Client: How does a nanobody grip a surface where greasy patches lie among charged and polar groups? My target is a DUF3293 domain-containing protein from Limnohabitans.

Target: MNHPTADLVQAFSETHYTVHREPPFTLRIGQPCTELMPLMAQHGSACAAFITAWNPWSQTLSAAENQARQHTLKTQLRQRGLPFVYGLGQHPSNGWPGEASVLVLGLDRQAAMALAKAHEQHAFVWAGGDGVAELVWPEWAKLLRPDGGRFVRQF

Starting nanobody: EVQLVESGGGVVQPGGSLRLSCAASGFTFSLSFMYWYRQAAGIERELIASISRKGYAKYVDSVKGRFTISRDNSENTMYLQMNSLRAEDTGLYYCAAVQLDESDDGSKVYWGQGTLVTVSS

Predicted starting complex, target first:
Amino acid sequence: MNHPTADLVQAFSETHYTVHREPPFTLRIGQPCTELMPLMAQHGSACAAFITAWNPWSQTLSAAENQARQHTLKTQLRQRGLPFVYGLGQHPSNGWPGEASVLVLGLDRQAAMALAKAHEQHAFVWAGGDGVAELVWPEWAKLLRPDGGRFVRQF
Amino acid sequence: EVQLVESGGGVVQPGGSLRLSCAASGFTFSLSFMYWYRQAAGIERELIASISRKGYAKYVDSVKGRFTISRDNSENTMYLQMNSLRAEDTGLYYCAAVQLDESDDGSKVYWGQGTLVTVSS
Repeated sequence: MNHPTADLVQAFSETHYTVHREPPFTLRIGQPCTELMPLMAQHGSACAAFITAWNPWSQTLSAAENQARQHTLKTQLRQRGLPFVYGLGQHPSNGWPGEASVLVLGLDRQAAMALAKAHEQHAFVWAGGDGVAELVWPEWAKLLRPDGGRFVRQF
Repeated sequence: EVQLVESGGGVVQPGGSLRLSCAASGFTFSLSFMYWYRQAAGIERELIASISRKGYAKYVDSVKGRFTISRDNSENTMYLQMNSLRAEDTGLYYCAAVQLDESDDGSKVYWGQGTLVTVSS
């Protein structure tokens, strides 16, 4: 069973997950976000997920392919009645092109994992009641633990 | 056809100033977040500034206080005023747009071709 490489974890952790509300705000992994909790409360939600369908497995696709994938994701969210705000995931300096993304209000951790897995993503960002953004790795959930040097995926 | 066309690049001495423009067409500029990136030789492209639809600007630390991003939605143009230029500011400067139109069946990111800025004595 493979786990994410240190380089991949570092790249995702360094990424700026910008939410395109007015005024905009940025989620940073492991940091509280003072703007996120009021936004969740405004929607009556106790959680949020920052997710994209772009570039499955971090493999660059054409603009048209990425648009179609993101459309499918947005359609699935609308069918579930979940509100979302547009955003952009962008690493500040590694040259990786920015990825159009959505911050989904009220998408619980398990549902977000299933959705990210269906869209062939390495990871997504999730925040619960404390408003602290964390990386979640859908393919490694059952094998990652914090003890013994492995992450433990929480349901 | 969507186009982002940067202009205003050139050669300046250290301490000098330049004003870059990014002219946009083919999409609803007023509904887009706009970004400036730069790429120096041998270095990956880096984000340097962004501006929201309503003019909220954000900068990376290396340009804060020296660069000012702005936009004019009536002219479909974004600007970057660059002051106190340094040799390390040399590079190709790109604009990018993220379209937030709810009627769009997919989120879109558009890129310009870049304009060259050279800071040398």

Consultant: It has to cover nonpolar surface while finding partners for any polar groups it buries. All structures and outcomes here are computed predictions, not assay measurements. Numbering runs sequentially along each chain, without an antibody scheme.

Client: Would you expect S52T to destabilise the complex?

Consultant: Yes, it is likely less stable than the start. In CDR2, Ser52 hydrogen-bonds to the target's Glu22 and lies against its Pro24. Threonine keeps the hydroxyl, but its added methyl may crowd that loop; no reliable pose is available to check.

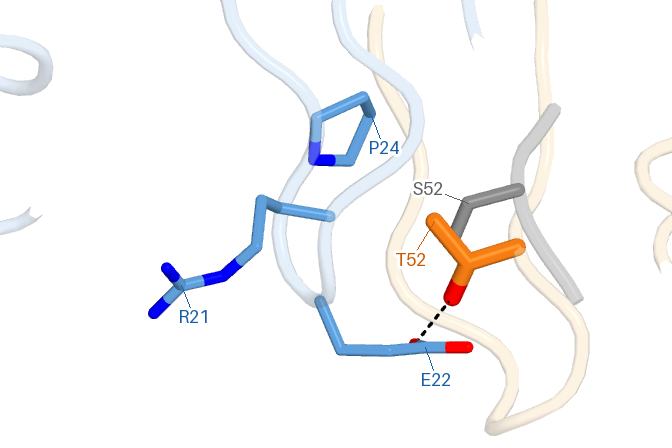
S52T, old side chain gray and new orange, with target Arg21, Glu22 and Pro24 in blue. Dashes in these pictures mark polar contacts in a single prediction; a bond that most other predictions lack is treated as absent in the text.

Client: Which way do F33W and V98I together shift affinity?

Consultant: Downward; affinity likely drops. Phe33 in CDR1 rests on target His20, Glu22 and Pro24, and Val98 in CDR3 on target His20 and Leu88. Both swaps add bulk, but the variant cannot be placed confidently, and neither can be blamed alone.

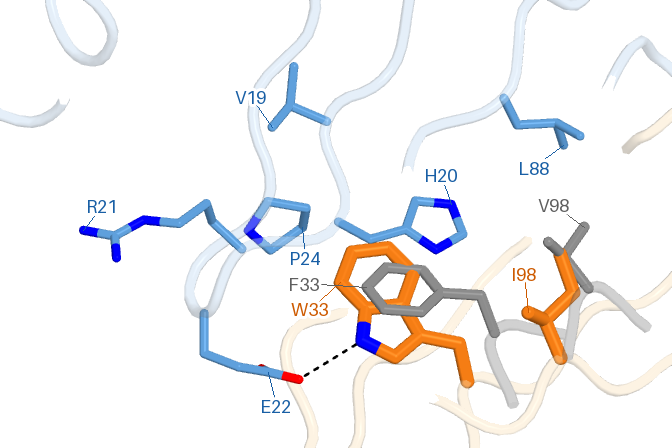
F33W and V98I with target His20, Glu22, Pro24 and Leu88.

Client: Does binding get worse or better with Y35Q and Y56V?

Consultant: Worse, most likely. The binder's Tyr35 hydrogen-bonds to target His20 and touches Leu88, while its Tyr56 covers target Pro23 and Pro24. The new pose is uncertain, but removing both rings plausibly sacrifices packing.

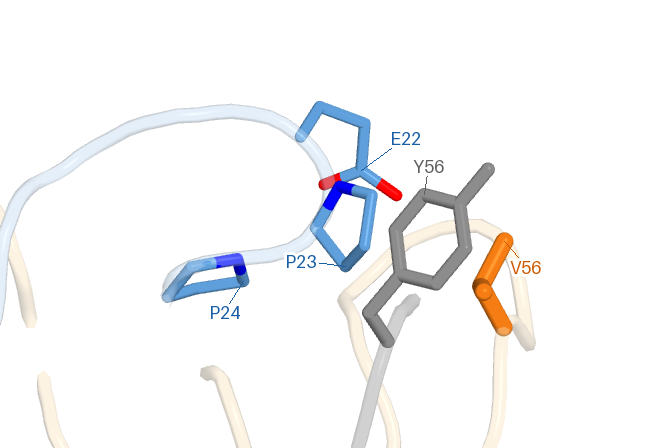
Y56V with target Glu22, Pro23 and Pro24.

Client: Would R53Y destabilise the complex?

Consultant: Yes, that is the prediction. Arg53 in CDR2 holds target Glu22 through a salt bridge, packing and a backbone hydrogen bond. Tyrosine's placement is unresolved, but it cannot supply the positive charge.

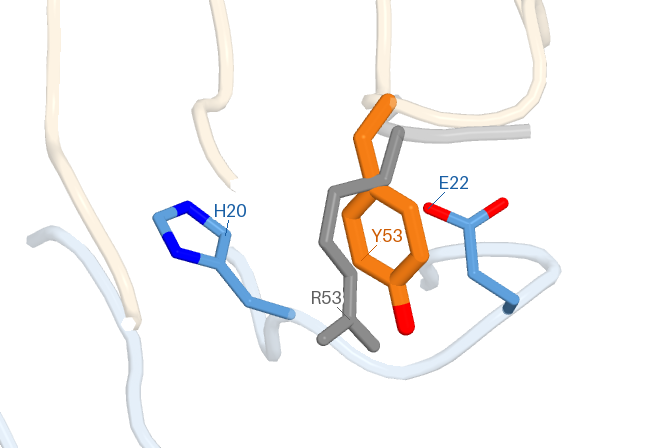
R53Y with target His20 and Glu22.

Client: Predict the direction of affinity with R53H plus G106Q.

Consultant: Downward, most likely. Mostly neutral histidine is a doubtful salt-bridge partner for target Glu22. Gly106 in CDR3 only grazes target Gln67, His71 and Lys74, where glutamine might lack room. No dependable pose emerges, and the two effects cannot be separated.

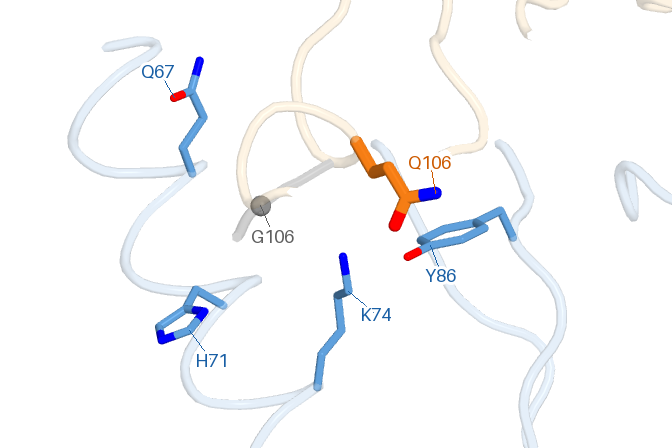
G106Q laid onto the earlier design's pose, with target Gln67, His71 and Lys74.

Client: Is binding worse or better with S107G and K108G?

Consultant: Far better, most likely, so this becomes the running best. In CDR3, Ser107 only brushes the target, and Lys108 leans on target Gln67. The glycines make little contact themselves, but new hydrogen bonds join binder Tyr110 to target Gln67, binder Arg53 to the backbone of target His20, and the backbone of binder Lys54 to target Glu22. Binder Glu46 loses target Ser93. Together, the swaps may let the loop settle more comfortably.

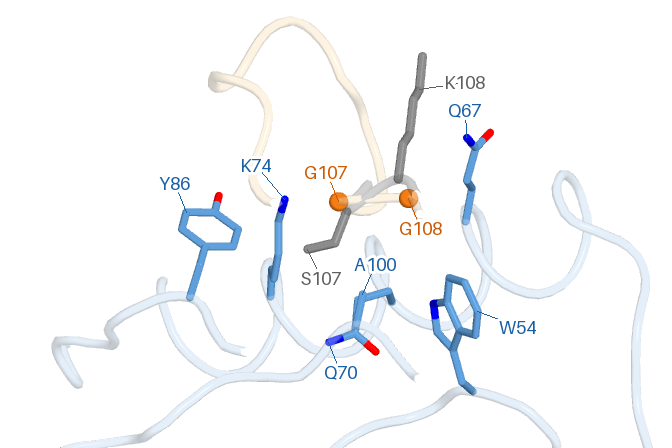
S107G and K108G with target Trp54, Gln67, Lys74 and Ala100.

Client: With those glycines carried forward, would you expect Y35N to destabilise the complex?

Consultant: Yes, it is likely destabilised severely. Asparagine can hydrogen-bond, but is probably too short to span target His20 and Leu88 as tyrosine does. That is inference, since the variant has no trustworthy pose.

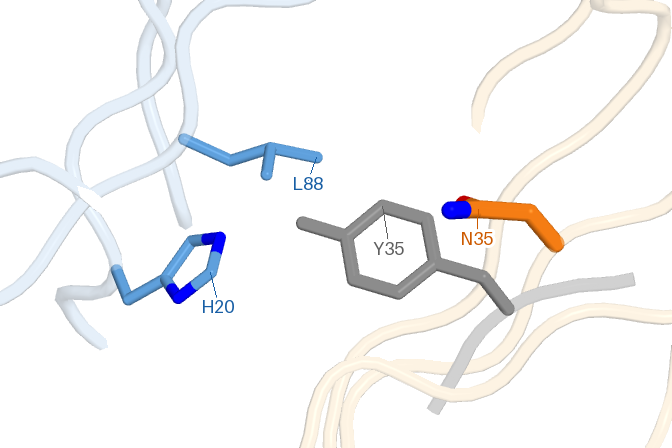
Y35N with target His20 and Leu88.

Client: Which way does F33W alone move affinity?

Consultant: Down, by prediction. Tryptophan keeps target His20 and Pro24 and trades Glu22 for Thr18. Elsewhere, binder Tyr35, Tyr37 and Glu44 lose packing against target Leu88, Gln90 and Gly95, respectively. The larger ring may nudge this face out of register, outweighing a new salt bridge from binder Asp105 to target Lys74.

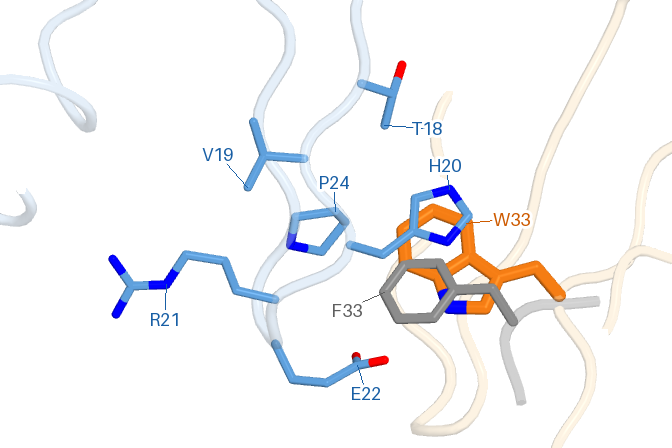
F33W with target Thr18, His20, Glu22 and Pro24.

Client: Does G108T make binding worse or better?

Consultant: Better, most likely, and Thr108 joins the running best. Glycine skims target Trp54 and threonine merely skims target Gln67, so direct contact explains little. However, the backbones of binder Asp101 and Ser103 gain hydrogen bonds to target Tyr86 and Lys74, and binder Asp104 meets target His71. Better seating of CDR3 may outweigh the losses: the recently gained bonds from binder Arg53 and Lys54, and binder Phe33's contact with target Glu22.

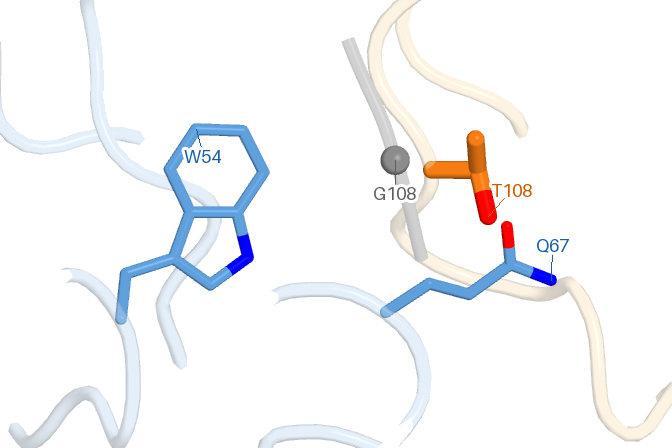
G108T with target Trp54 and Gln67.

Client: Would F33D with R53Y destabilise that complex?

Consultant: Yes, likely by a large margin. The swaps remove the ring covering target His20 and Pro24 and the charge paired with target Glu22, which aspartate might also repel. The pose is unresolved, and this trial cannot apportion the damage.

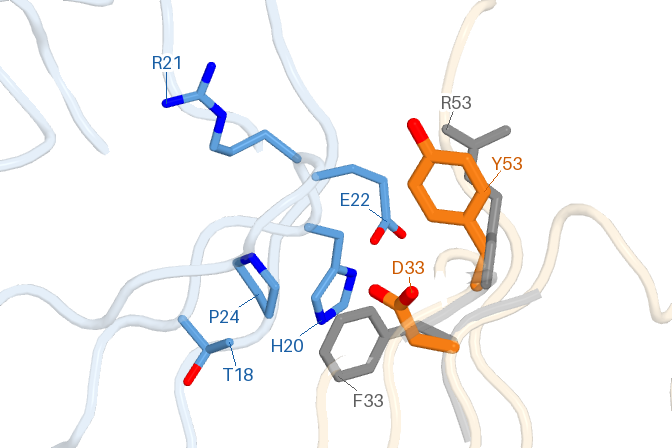
F33D and R53Y laid onto the earlier design's pose, with target His20, Glu22 and Pro24.

Client: Predict how Y35W shifts affinity.

Consultant: Downward; it likely drops sharply. Tryptophan still touches target Leu88 but loses tyrosine's hydrogen bond to target His20. Binder Tyr37 also lets go of target Gln90, and binder Phe33 of target Pro24. New contacts, including binder Leu47 with target Pro92, apparently cannot compensate. An aromatic ring alone seems insufficient here.

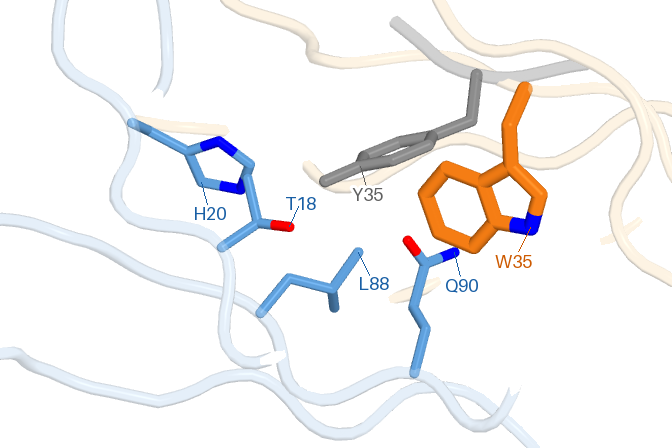
Y35W with target His20, Leu88 and Gln90.

Client: Is binding worse or better with V98L and L100H?

Consultant: Far worse, most likely. Both binder positions still touch target His20, and position 100 keeps target Tyr86, so their own contacts don't explain it. Binder Asp101 and Ser103 lose their backbone bonds to target Tyr86 and Lys74, suggesting that the pair unsettles CDR3.

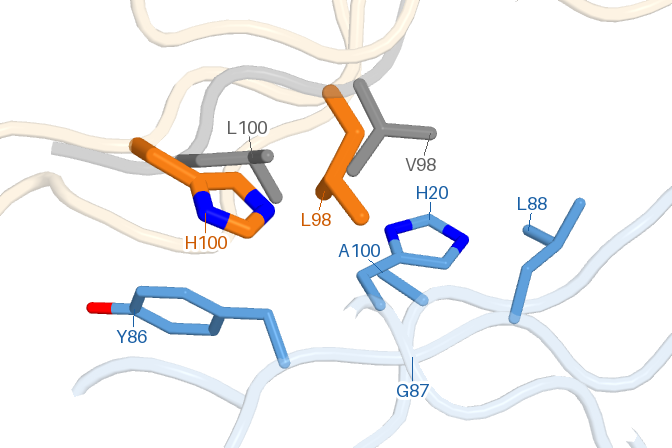
V98L and L100H with target His20, Tyr86 and Leu88.

Client: Would you expect D105E and G107A to destabilise the complex?

Consultant: Yes, the predicted loss is large. Binder Asp105 hydrogen-bonds to target Gln67, while binder Gly107 lightly brushes target Tyr86 and Ala100. A longer acid or an added methyl could disturb the loop, but the variant's placement is too uncertain to say.

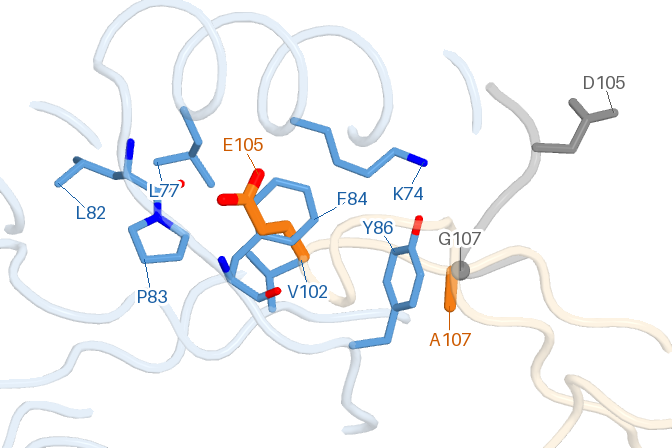
D105E and G107A laid onto the earlier design's pose, with target Lys74, Phe84 and Tyr86.

Client: In which direction does R53T move affinity?

Consultant: Downward, most likely. Threonine keeps the backbone bond to target Glu22 but replaces arginine's salt bridge and packing with a hydrogen bond. Binder Ser103 also loses its bond to target Lys74. As with tyrosine, a neutral side chain seems a poorer partner for the acid.

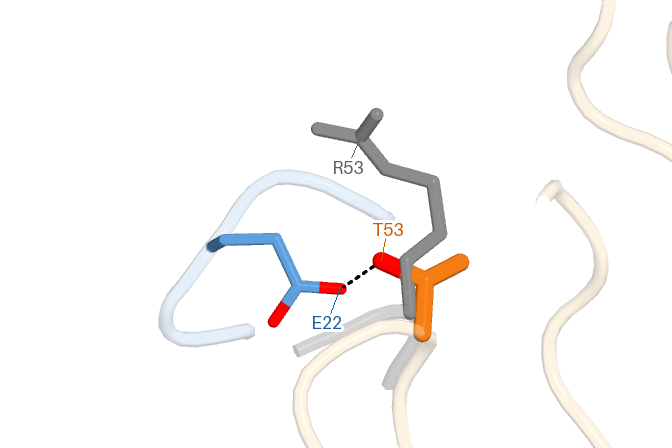
R53T with target Glu22.

Client: Does binding get worse or better with V98M?

Consultant: Better, most likely, making this the running best. In the preceding best, binder Val98 rests only on target His20; methionine also reaches target Leu88 and Ala100. Its long, unbranched chain plausibly fills that nonpolar space. Binder Thr108 now presses against target Gln67, although a few contacts go, including binder Asp105's bond to that glutamine.

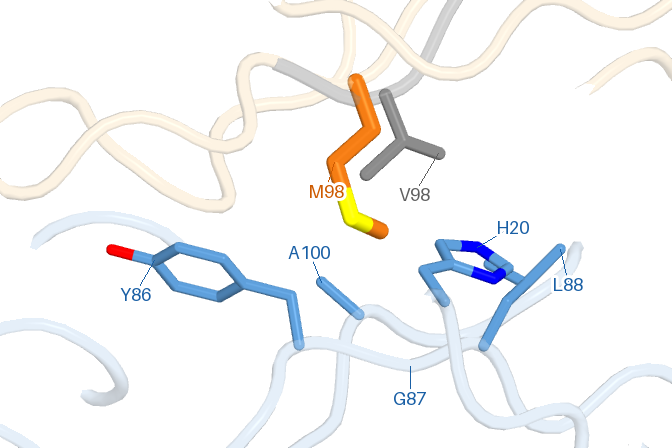
V98M with target His20, Leu88 and Ala100.

Client: Which design is best overall?

Consultant: The one carrying V98M, S107G and K108T relative to the start. It is predicted to bind far better, with a confidently modelled interface.

Final nanobody: EVQLVESGGGVVQPGGSLRLSCAASGFTFSLSFMYWYRQAAGIERELIASISRKGYAKYVDSVKGRFTISRDNSENTMYLQMNSLRAEDTGLYYCAAMQLDESDDGGTVYWGQGTLVTVSS

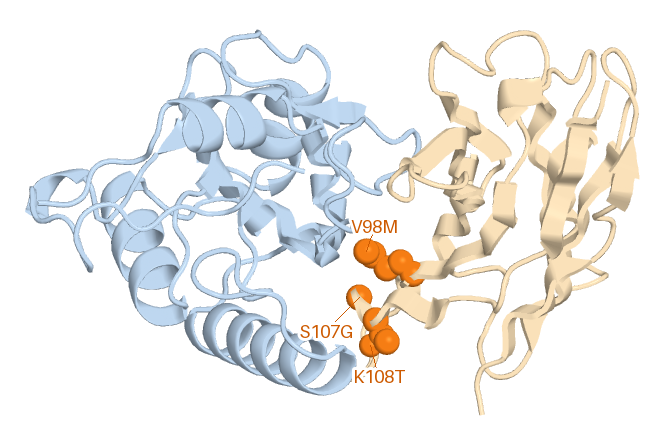
The whole final complex, target pale blue and binder pale orange, with side chains that differ from the start as orange spheres.

Client: What does this target want from a binder?

Consultant: The predictions favor surrounding target His20 with binder Phe33, Tyr35, Met98 and Leu100: a modest ring, a hydrogen-bonding ring and two nonpolar chains. Target Glu22 suits a small hydroxyl at binder position 52 and arginine at 53, although the final model shows that arginine packing and bonding through its backbone without the salt bridge. Binder Tyr56 covers the neighbouring target prolines, and framework Tyr37 hydrogen-bonds to target Gln90.

In CDR3, they favor Gly107 with Thr108, which ends up hydrogen-bonded to target Gln67, in a loop whose backbone engages target Lys74, Arg78 and Tyr86. On the binder, they argue against tryptophan at 33 or 35, a short amide at 35, branching at 52 and neutral replacements at 53. The swaps at 56, 100, 105 and 106 fare poorly only in pairs, so their individual effects remain open.